# Refining a minibinder against a Bacteroides glycosyltransferase

The target is a glycosyltransferase from Bacteroides.

Target sequence: MSSNYSVLISVYYKERPLYLKSALDSVLNQTLPPSEIILIKDGPLTAELENVLSSYDTNLLKIIPLPNNLGLSKALNIGLKHCSYEFVARMDTDDICYPYRFEKQVLFFAITSYDRYCGGLCD

Starting binder sequence: QSFKDLAKYGFAFPKGKNPSKEFLEFQRDYLKYMIEMYKNDPGMKEFIEDRLKEVEEKLKKYSQ

Predicted structure:
């Protein structure tokens, strides 16, 4: 199982701009960095939120705009179709990831899959 | 590691190309645990239930 993973984020107009910035910064500073970030704009955003998104100069951030607010579940299901990698981590826009979060999550699922598949070999 | 240790980091899931039956059973149990963790967040609960449905559909081919 590859260590490449997608981060999946949904943002709508009520999100706080500083919280969005902190969340994205925490994702970009992970010890195991993501291979892509799929960010769904769940309807039109405020100018402040757009300014936050435009401040990131990285090709990892892939923005999918929706014309209307559909709600968290539908937005995440749409964004999931754009995720390119086998492991998907959902990121809450009003929280901050621990630095090792994705490394621990990816490793846990990779080891579990490897043990089930390869009879418990360790290397 | 227990689901509890993993759950504190938030929701994540493997899409997996060809997971074993045993891994699918692990995913089912994990997703059921995470549904309870998100019971007061209807949007996330619904999203996780969609993932559980997908895993259960894959498991049906092993239980016929």
């Amino acid at each position: 199982m590859s260590s490449n993973y997608s981060v999946l984020i949904s943002v709508y107009y009520k999100e706080r701009p500083l919280y969005l910035k902190s969340a994205l910064d925490s994702v970009l500073n992970q010890t195991l960095p993501p291979s892509e970030i799929i960010l769904i704009k769940d309807g039109p955003l405020t100018a402040e939120l757009e300014n936050v998104l435009s401040s990131y100069d990285t090709n990892l951030l892939k923005i999918i705009p929706l014309p209307n607010n559909l709600g968290l579940s539908k937005a995440l299901n749409i964004g999931l179709k754009h995720c390119s990698y086998e492991f998907v981590a959902r990121m809450d826009t009003d929280d901050i990831c621990y630095p090792y979060r994705f490394e621990k999550q990816v490793l846990f699922f990779a080891i579990t899959s490897y043990d089930r598949y390869c009879g418990g070999l360790c290397d | 590691q227990s689901f509890k240790d993993l759950a504190k980091y938030g929701f994540a899931f493997p899409k997996g190309k060809n997971p074993s039956k045993e891994f699918l059973e692990f995913q089912r149990d994990y997703l059921k645990y995470m549904i309870e963790m998100y019971k007061n967040d209807p949007g996330m609960k619904e999203f996780i239930e969609d993932r559980l449905k997908e895993v259960e559909e894959k498991l049906k081919k092993y239980s016929q």

Every structure and binding effect described here, however plausible, is computed rather than measured.

## Step 1: E22D

E22D: keep or toss, judging by predicted binding?

Prediction: Either would do, as binding is about the same. The starting design remains the reference, the best design so far.

Glu22, in the binder's second helix, only grazes the target's Arg116. The shorter Asp keeps the negative charge and settles against that arginine, but the closer contact brings no clear benefit.

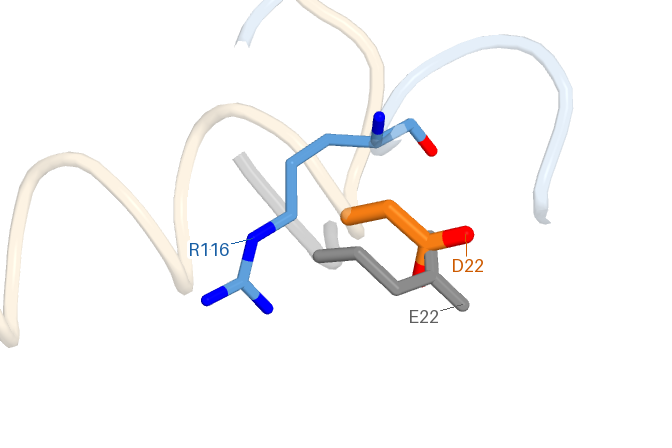
E22D beside the target's Arg116, with the old side chain gray, the new one orange and target residues blue. These views use one predicted model apiece and draw its polar contacts as dashes; some don't hold up in repeat predictions, and the text doesn't count them.

## Step 2: F11E and A12P

Do F11E and A12P improve predicted binding to the target?

Prediction: No, they make it far worse, and both are dropped.

The binder's Phe11, in the loop before its strand, forms a backbone hydrogen bond with the target's Arg90. Ala12, in the binder's strand, rests on the target's Ala89 and Gln105. The variant cannot be placed reliably on the target. Proline may distort the strand, and Glu replaces a hydrophobic ring with a charge, so either could be responsible.

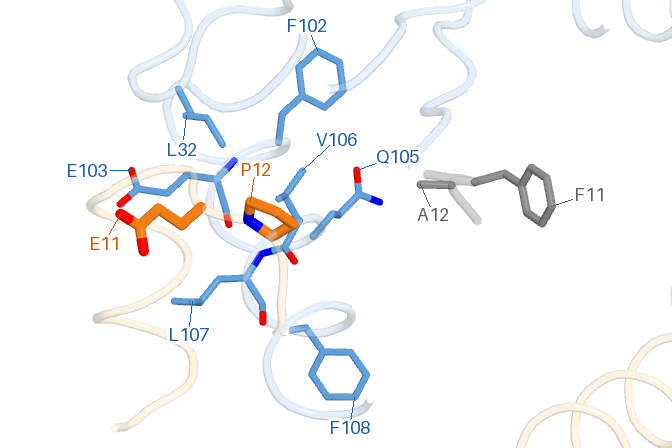
A12P and F11E overlaid on the reference pose, with target residues including Phe102, Gln105 and Phe108.

## Step 3: F11W and R51Y

What is the verdict on F11W with R51Y: tighter, looser or the same predicted binding?

Prediction: Much looser. The reference stands.

Arg51, in the binder's third helix, hydrogen-bonds to the target's Asn77 and lies against Leu80. Tyr lacks its charge and flexible reach, while Trp at binder position 11 adds bulk beside the backbone link to the target's Arg90. No convincing complex emerges, and the two effects cannot be separated.

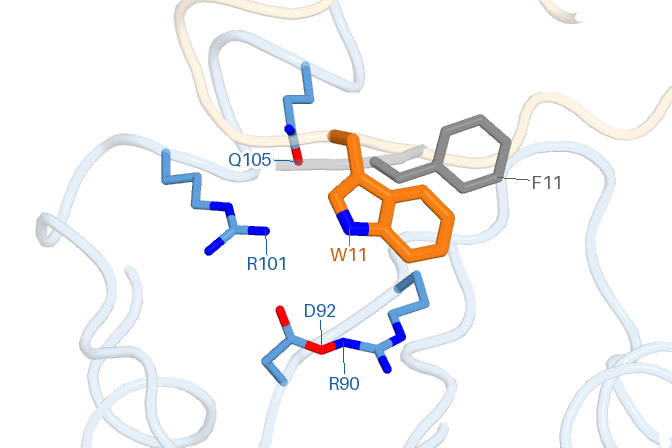
F11W among the target's Arg90, Asp92, Arg101 and Gln105.

## Step 4: K8E and F47I

Suppose K8E and F47I go in together. What happens to predicted binding?

Prediction: Binding decreases sharply, so neither is kept.

Lys8, in the binder's first helix, merely brushes the target's Tyr98. Phe47, in its third helix, spreads across the target's Ser73, Leu76, Asn77 and Leu80. The variant's position on the target is uncertain. The smaller, branched Ile probably covers this patch less well than a flat ring, though the charge reversal may also matter.

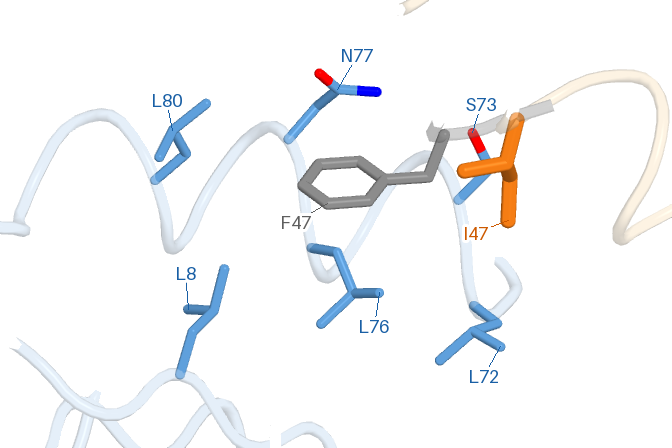
F47I overlaid on the reference pose, near the target's Ser73, Leu76, Asn77 and Leu80.

## Step 5: Y9Q and F23M

Y9Q with F23M: keep or toss, judging by predicted binding?

Prediction: Keep; binding improves. This variant becomes the reference.

Tyr9, in the binder's first helix, lies against the target's Tyr98, Arg101, Lys104 and Gln105. Gln retains the Arg101 contact, including the hydrogen bond from its own backbone, but gives up the other packing. In the binder's second helix, Met23 touches the target's Ser113 just as Phe did. The binder's Pro14 also loses contact with the target's Phe87.

These contacts do not explain the gain. Slimmer, more flexible side chains may let the helices settle more easily, but neither substitution can take the credit alone.

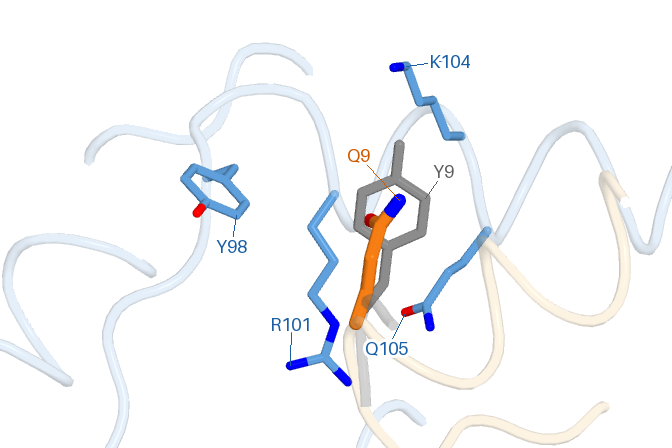
Y9Q with the target's Tyr98, Arg101, Lys104 and Gln105.

## Step 6: F13H and K17M

Do F13H and K17M improve predicted binding?

Prediction: No, it becomes much weaker. Both are discarded.

Phe13, in the binder's strand, pairs its backbone with the target's Val88 and presses against Val88 and Leu80. The binder's loop residue Lys17 scarcely reaches the target's Glu86. The variant has no dependable pose. A polar His on that hydrophobic patch is the likelier cause, although Met also removes a positive charge near Glu86.

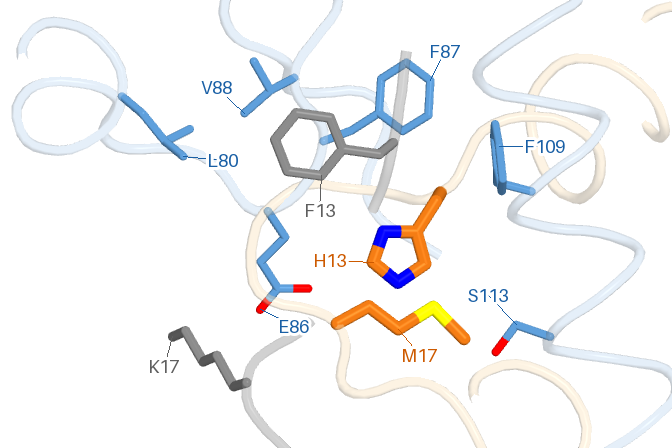
F13H and K17M overlaid on the reference pose, with the target's Leu80, Glu86 and Val88.

## Step 7: E46W

Is predicted binding tighter, looser or the same with E46W?

Prediction: Far looser. The reference keeps Glu46.

This residue of the binder's third helix sits against the target's Ser73. Trp alone is enough to leave the binding mode unresolved. A large aromatic ring may be a poor match for this small polar neighbor, or the lost negative charge may matter.

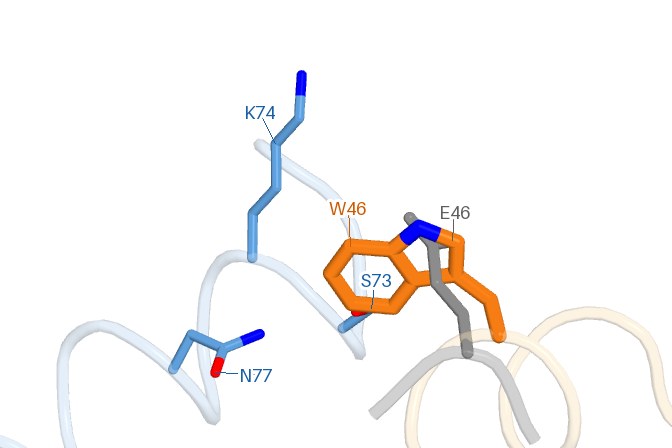
E46W overlaid on the reference pose, beside the target's Ser73, Lys74 and Asn77.

## Step 8: L6Y and F11W

What happens to predicted binding when L6Y and F11W are introduced?

Prediction: Binding falls steeply, and the pair is set aside.

Leu6, in the binder's first helix, nestles against the target's Lys104, Gln105 and Phe108. The binder's Phe11 now rests on the target's Arg90 and makes backbone hydrogen bonds to Arg90 and Arg101. Both substitutions add bulk, and no reliable complex forms. Trp11 also appears in step 3, which casts suspicion on it without clearing Tyr6.

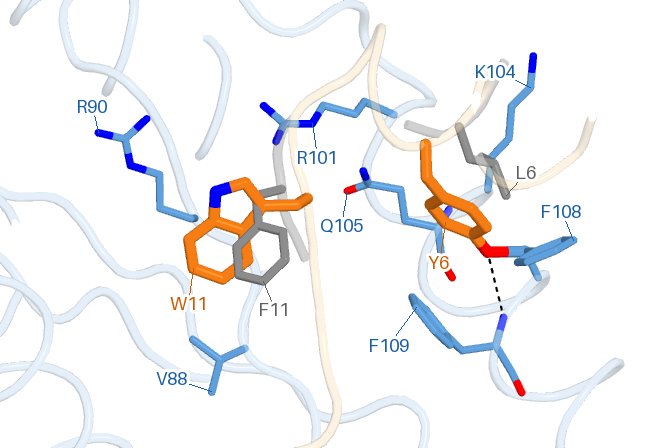
L6Y and F11W with target residues including Arg90, Arg101, Gln105 and Phe108.

## Step 9: F11D and F47V

F11D with F47V: keep or toss, judging by predicted binding?

Prediction: Toss; binding worsens greatly.

Both of these binder rings are lost at once, and the variant cannot be positioned with confidence. Asp might seem a good partner for the target's Arg90, but it offers little surface for packing. Val is probably too short to span the target's helix from Ser73 to Leu80.

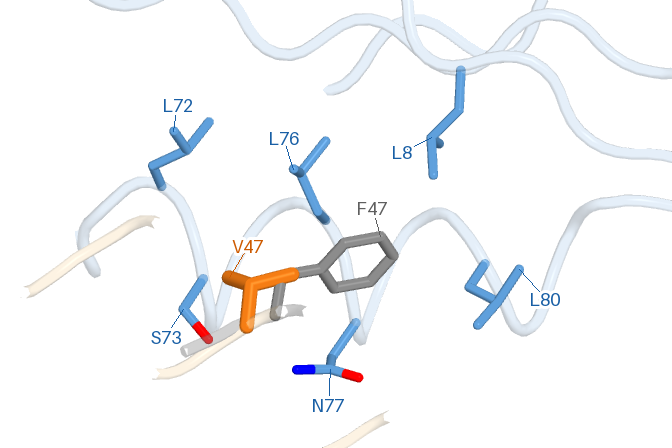
F47V overlaid on the reference pose, facing the target's Ser73, Leu76, Asn77 and Leu80.

## Step 10: Q9Y and D50N

Does combining Q9Y with D50N improve predicted binding?

Prediction: No, it makes binding far worse. The reference is unchanged.

Restoring the binder's Tyr9 recovers packing on the target's Lys104 and Gln105, while the binder's Phe26 loses the target's Phe108. In the binder's third helix, Asp50 hydrogen-bonds to the target's Asn77, whereas Asn50 only skims Ser73 and Asn77. The carboxylate may be the better hydrogen-bond acceptor here, though the return of Tyr could also contribute.

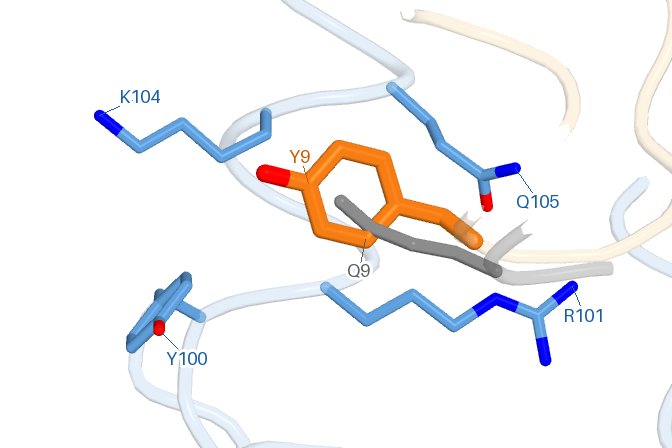
Q9Y near the target's Tyr100, Arg101, Lys104 and Gln105.

## Step 11: A12G and M23F

What is the verdict on A12G with M23F: tighter, looser or the same predicted binding?

Prediction: Considerably looser, so neither carries forward.

The methyl group of the binder's Ala12 fits against the target's Phe87 and Ala89. Gly makes only faint contacts nearby, probably leaving a gap and a floppier strand. The binder's restored Phe23 touches the target's Thr112 as well as Ser113, and its Pro14 regains the target's Phe87. These additions do not rescue the pair.

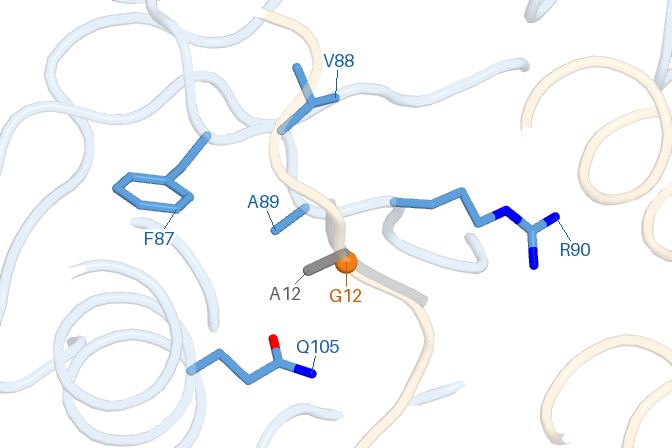
A12G with the target's Phe87, Val88, Ala89, Arg90 and Gln105.

## Step 12: P14Y and K17D

Suppose P14Y and K17D are made together. What happens to predicted binding?

Prediction: Binding increases, and this variant is the new reference.

Pro14, in the binder's strand, touches the target's Phe109. Tyr instead reaches the target's Met1 and Glu86 and hydrogen-bonds to Glu86. The binder's Lys15 gains packing on the target's Leu80 but loses a hydrogen bond to the Cys83 backbone. Asp17, like the Lys it replaces, hardly meets the target's Glu86. Tyr, with its ring and hydroxyl, seems the likelier source of the gain, but it is not tested alone.

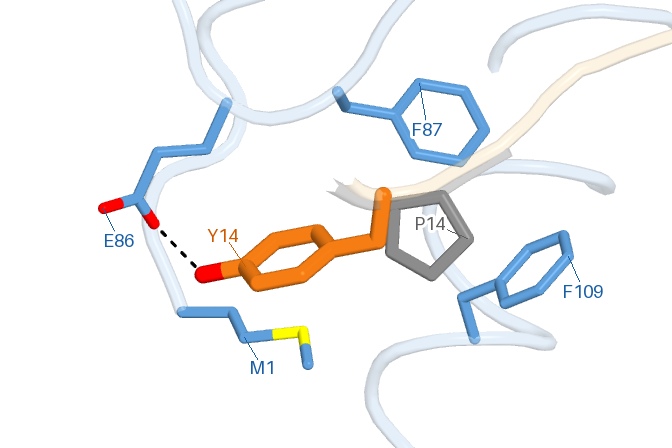
P14Y with the target's Met1, Glu86, Phe87 and Phe109.

## Step 13: Y30F

Y30F: keep or toss, judging by predicted binding?

Prediction: Toss; binding worsens.

Tyr30, in the binder's second helix, leans on the target's Phe109, and Phe does the same. New contacts even appear elsewhere, including the binder's Phe11 against the target's Arg90. Only a hydroxyl is removed, and the contacts do not reveal why it matters.

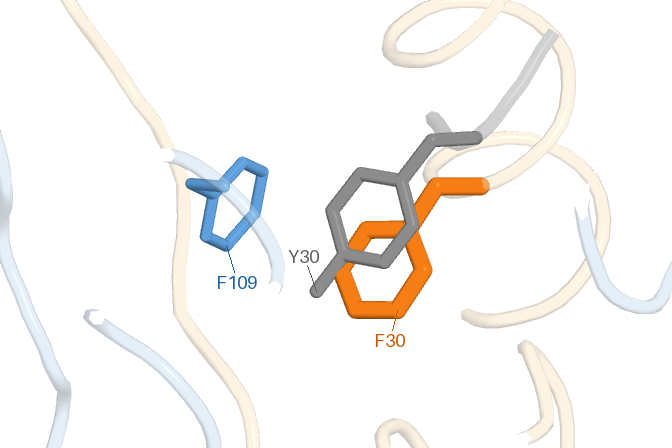
Y30F next to the target's Phe109.

## Step 14: P19L

Does P19L improve predicted binding to the target?

Prediction: Yes. The Leu19 variant takes over as the reference.

Pro19, in the loop after the binder's strand, has no lasting contact with the target. Leu reaches the target's Glu86, presumably lying along the nonpolar part of that side chain.

Contacts shift farther away too. The binder's Leu6 gains the target's Thr112, and its Ala12 gains Phe109. A backbone hydrogen bond to the target's Gln105 passes from the binder's Leu6 to Gln9, while the binder's Phe3 and Gln9 lose some packing. The benefit may reflect this resettling as well as the new contact.

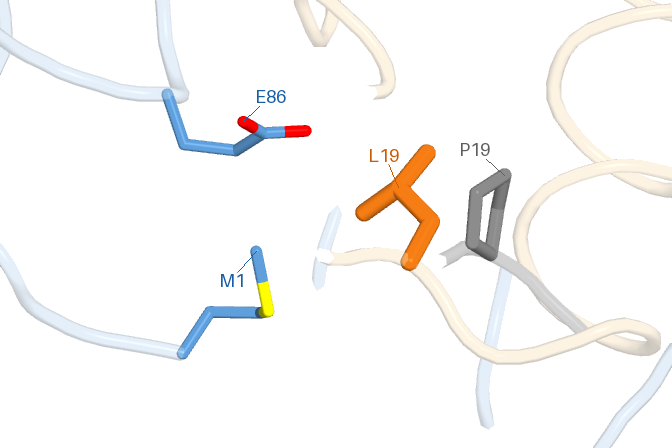
P19L near the target's Met1 and Glu86.

## Step 15: A12Y and L19N

Is predicted binding tighter, looser or the same with A12Y and L19N?

Prediction: Much looser. Both substitutions are rejected.

The binder's Tyr12 keeps Ala's contacts with the target's Phe87, Ala89 and Phe109 and adds Val88, Gln105 and Val106. However, the binder's Leu6 comes away from the target's Phe109 and Thr112, suggesting that the ring crowds this space. The polar Asn19 also loses Leu's packing on the target's Glu86, so both changes may cost something.

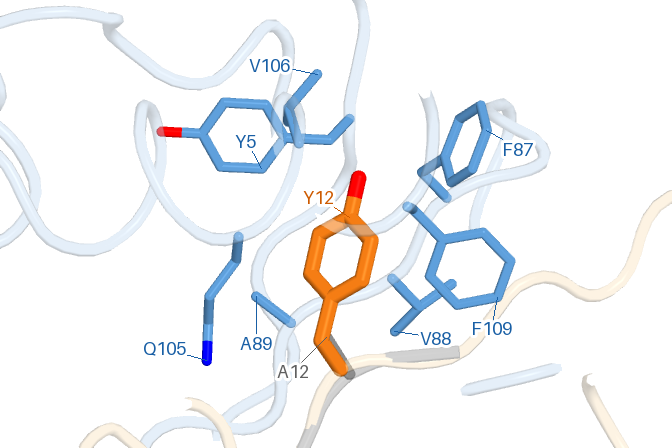
A12Y among target residues including Phe87, Ala89, Gln105, Val106 and Phe109.

## Step 16: E25Q

What happens to predicted binding when E25Q is introduced?

Prediction: Binding stays roughly where it is, and the reference keeps Glu25.

Glu25, in the binder's second helix, lies against the target's Tyr117. The neutral Gln does not hold that contact, and the binder's Gln9 loses its backbone hydrogen bond to the target's Gln105. Neither the charge nor these contacts appear essential.

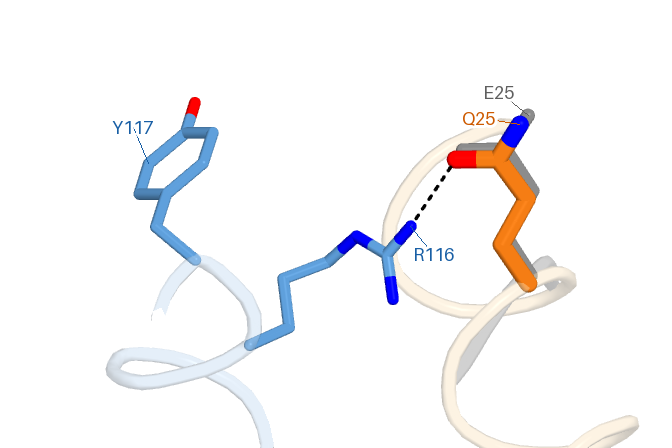
E25Q beside the target's Arg116 and Tyr117.

## Step 17: L6H and R51S

L6H with R51S: keep or toss, judging by predicted binding?

Prediction: Toss; binding weakens.

His at binder position 6 still meets the target's Phe108 and Phe109, trading Thr112 for Gln105, but it is more polar than Leu and may suit those rings less well. Ser at binder position 51 is too short to maintain Arg's contacts with the target's Asn77 and Leu80. Elsewhere some contacts form and others break, including the one between the binder's Leu19 and the target's Glu86.

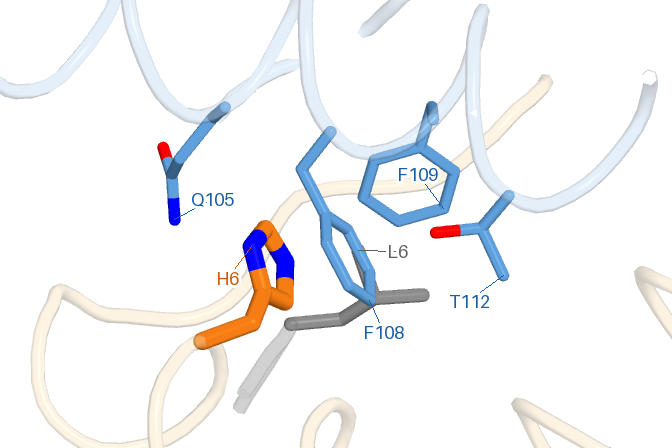
L6H with the target's Gln105, Phe108, Phe109 and Thr112.

## Step 18: G16H and L19H

Do G16H and L19H improve predicted binding?

Prediction: No, they make it worse. The reference holds.

The binder's Gly16 and Asp17 both make backbone hydrogen bonds to the target's Glu86. These disappear in the variant, and His19 fails to reproduce Leu's packing there. Glycine may permit a loop shape that His resists, though the loss of Leu could also account for the decline.

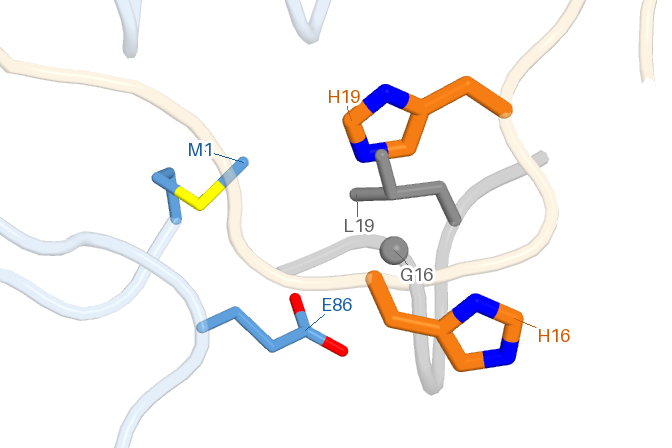
L19H and G16H near the target's Met1 and Glu86.

## Step 19: Q1K and F47V

What is the verdict on Q1K with F47V: tighter, looser or the same predicted binding?

Prediction: Looser, so neither is adopted.

At the binder's N-terminus, Gln1 only brushes the target's Thr112, Asp115 and Arg116, whereas Lys settles on Phe108. The binder's Val47 keeps the target's Ser73 and Leu76 but no longer reaches Asn77 or Leu80. That shrunken footprint is the probable cause, consistent with steps 4 and 9.

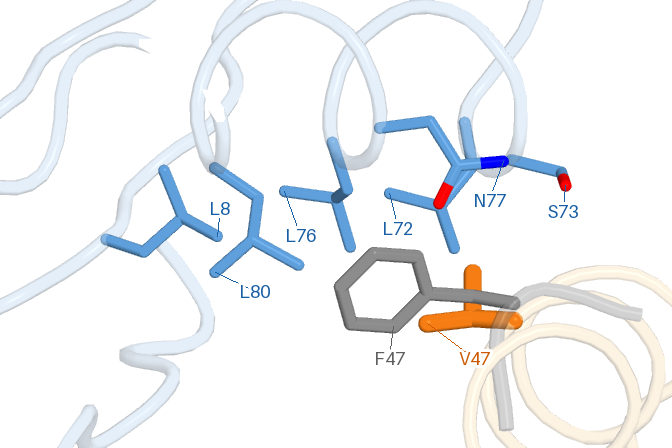
F47V with the target's Leu72, Ser73, Leu76, Asn77 and Leu80.

## The final design

The best design comes from step 14 and carries Y9Q, F23M, P14Y, K17D and P19L. It is predicted to bind far better than the starting design, with a confidently modelled interface.

Final binder sequence: QSFKDLAKQGFAFYKGDNLSKEMLEFQRDYLKYMIEMYKNDPGMKEFIEDRLKEVEEKLKKYSQ

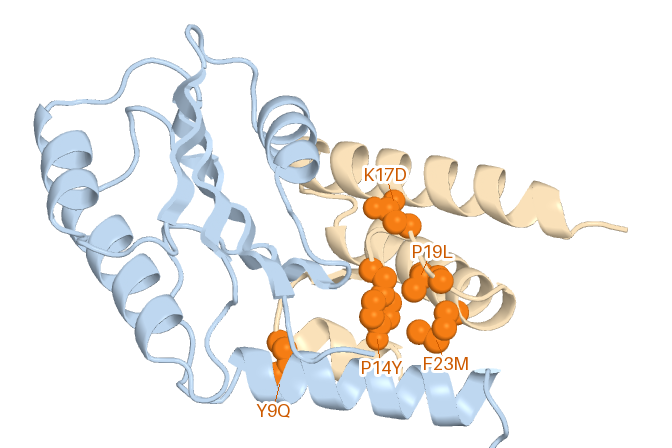
The final complex, with the target pale blue, the binder pale orange and side chains that differ from the start as orange spheres.

## What this target wants

The predictions favor a binder strand that pairs with the target's backbone at Glu86, Val88 and Arg90. On the binder, that means Phe at 11 and 13, a small Ala at 12, and Tyr at 14 to cover the target's Met1, Phe87 and Phe109. The following loop does best with Gly16 and a hydrophobic Leu19 beside the target's Glu86. The binder's Asp17 is retained, but it sits near that same negative charge and has no demonstrated benefit of its own.

Helices pack on either side. The binder's Leu6, Phe26 and Tyr30 cover the hydrophobic surface around the target's Phe109, and the flexible Gln9 and Met23 are favored as a pair. Across the strand, the target's helix from Ser73 to Leu80 suits a broad ring at binder position 47, with Glu46 alongside and Asp50 and Arg51 hydrogen-bonding to the target's Asn77. Binder positions 22 and 25 tolerate conservative swaps.

The predictions argue against Trp at binder position 46 and against removing Tyr30's hydroxyl. Less certainly, because these changes come in pairs, they disfavor Trp or an acid at 11, Pro, Gly or Tyr at 12, polar replacements at 6, 13 or 19, and smaller side chains at 47 or 51. Throughout, they favor side chains that fit their site over ones that simply touch more of the target.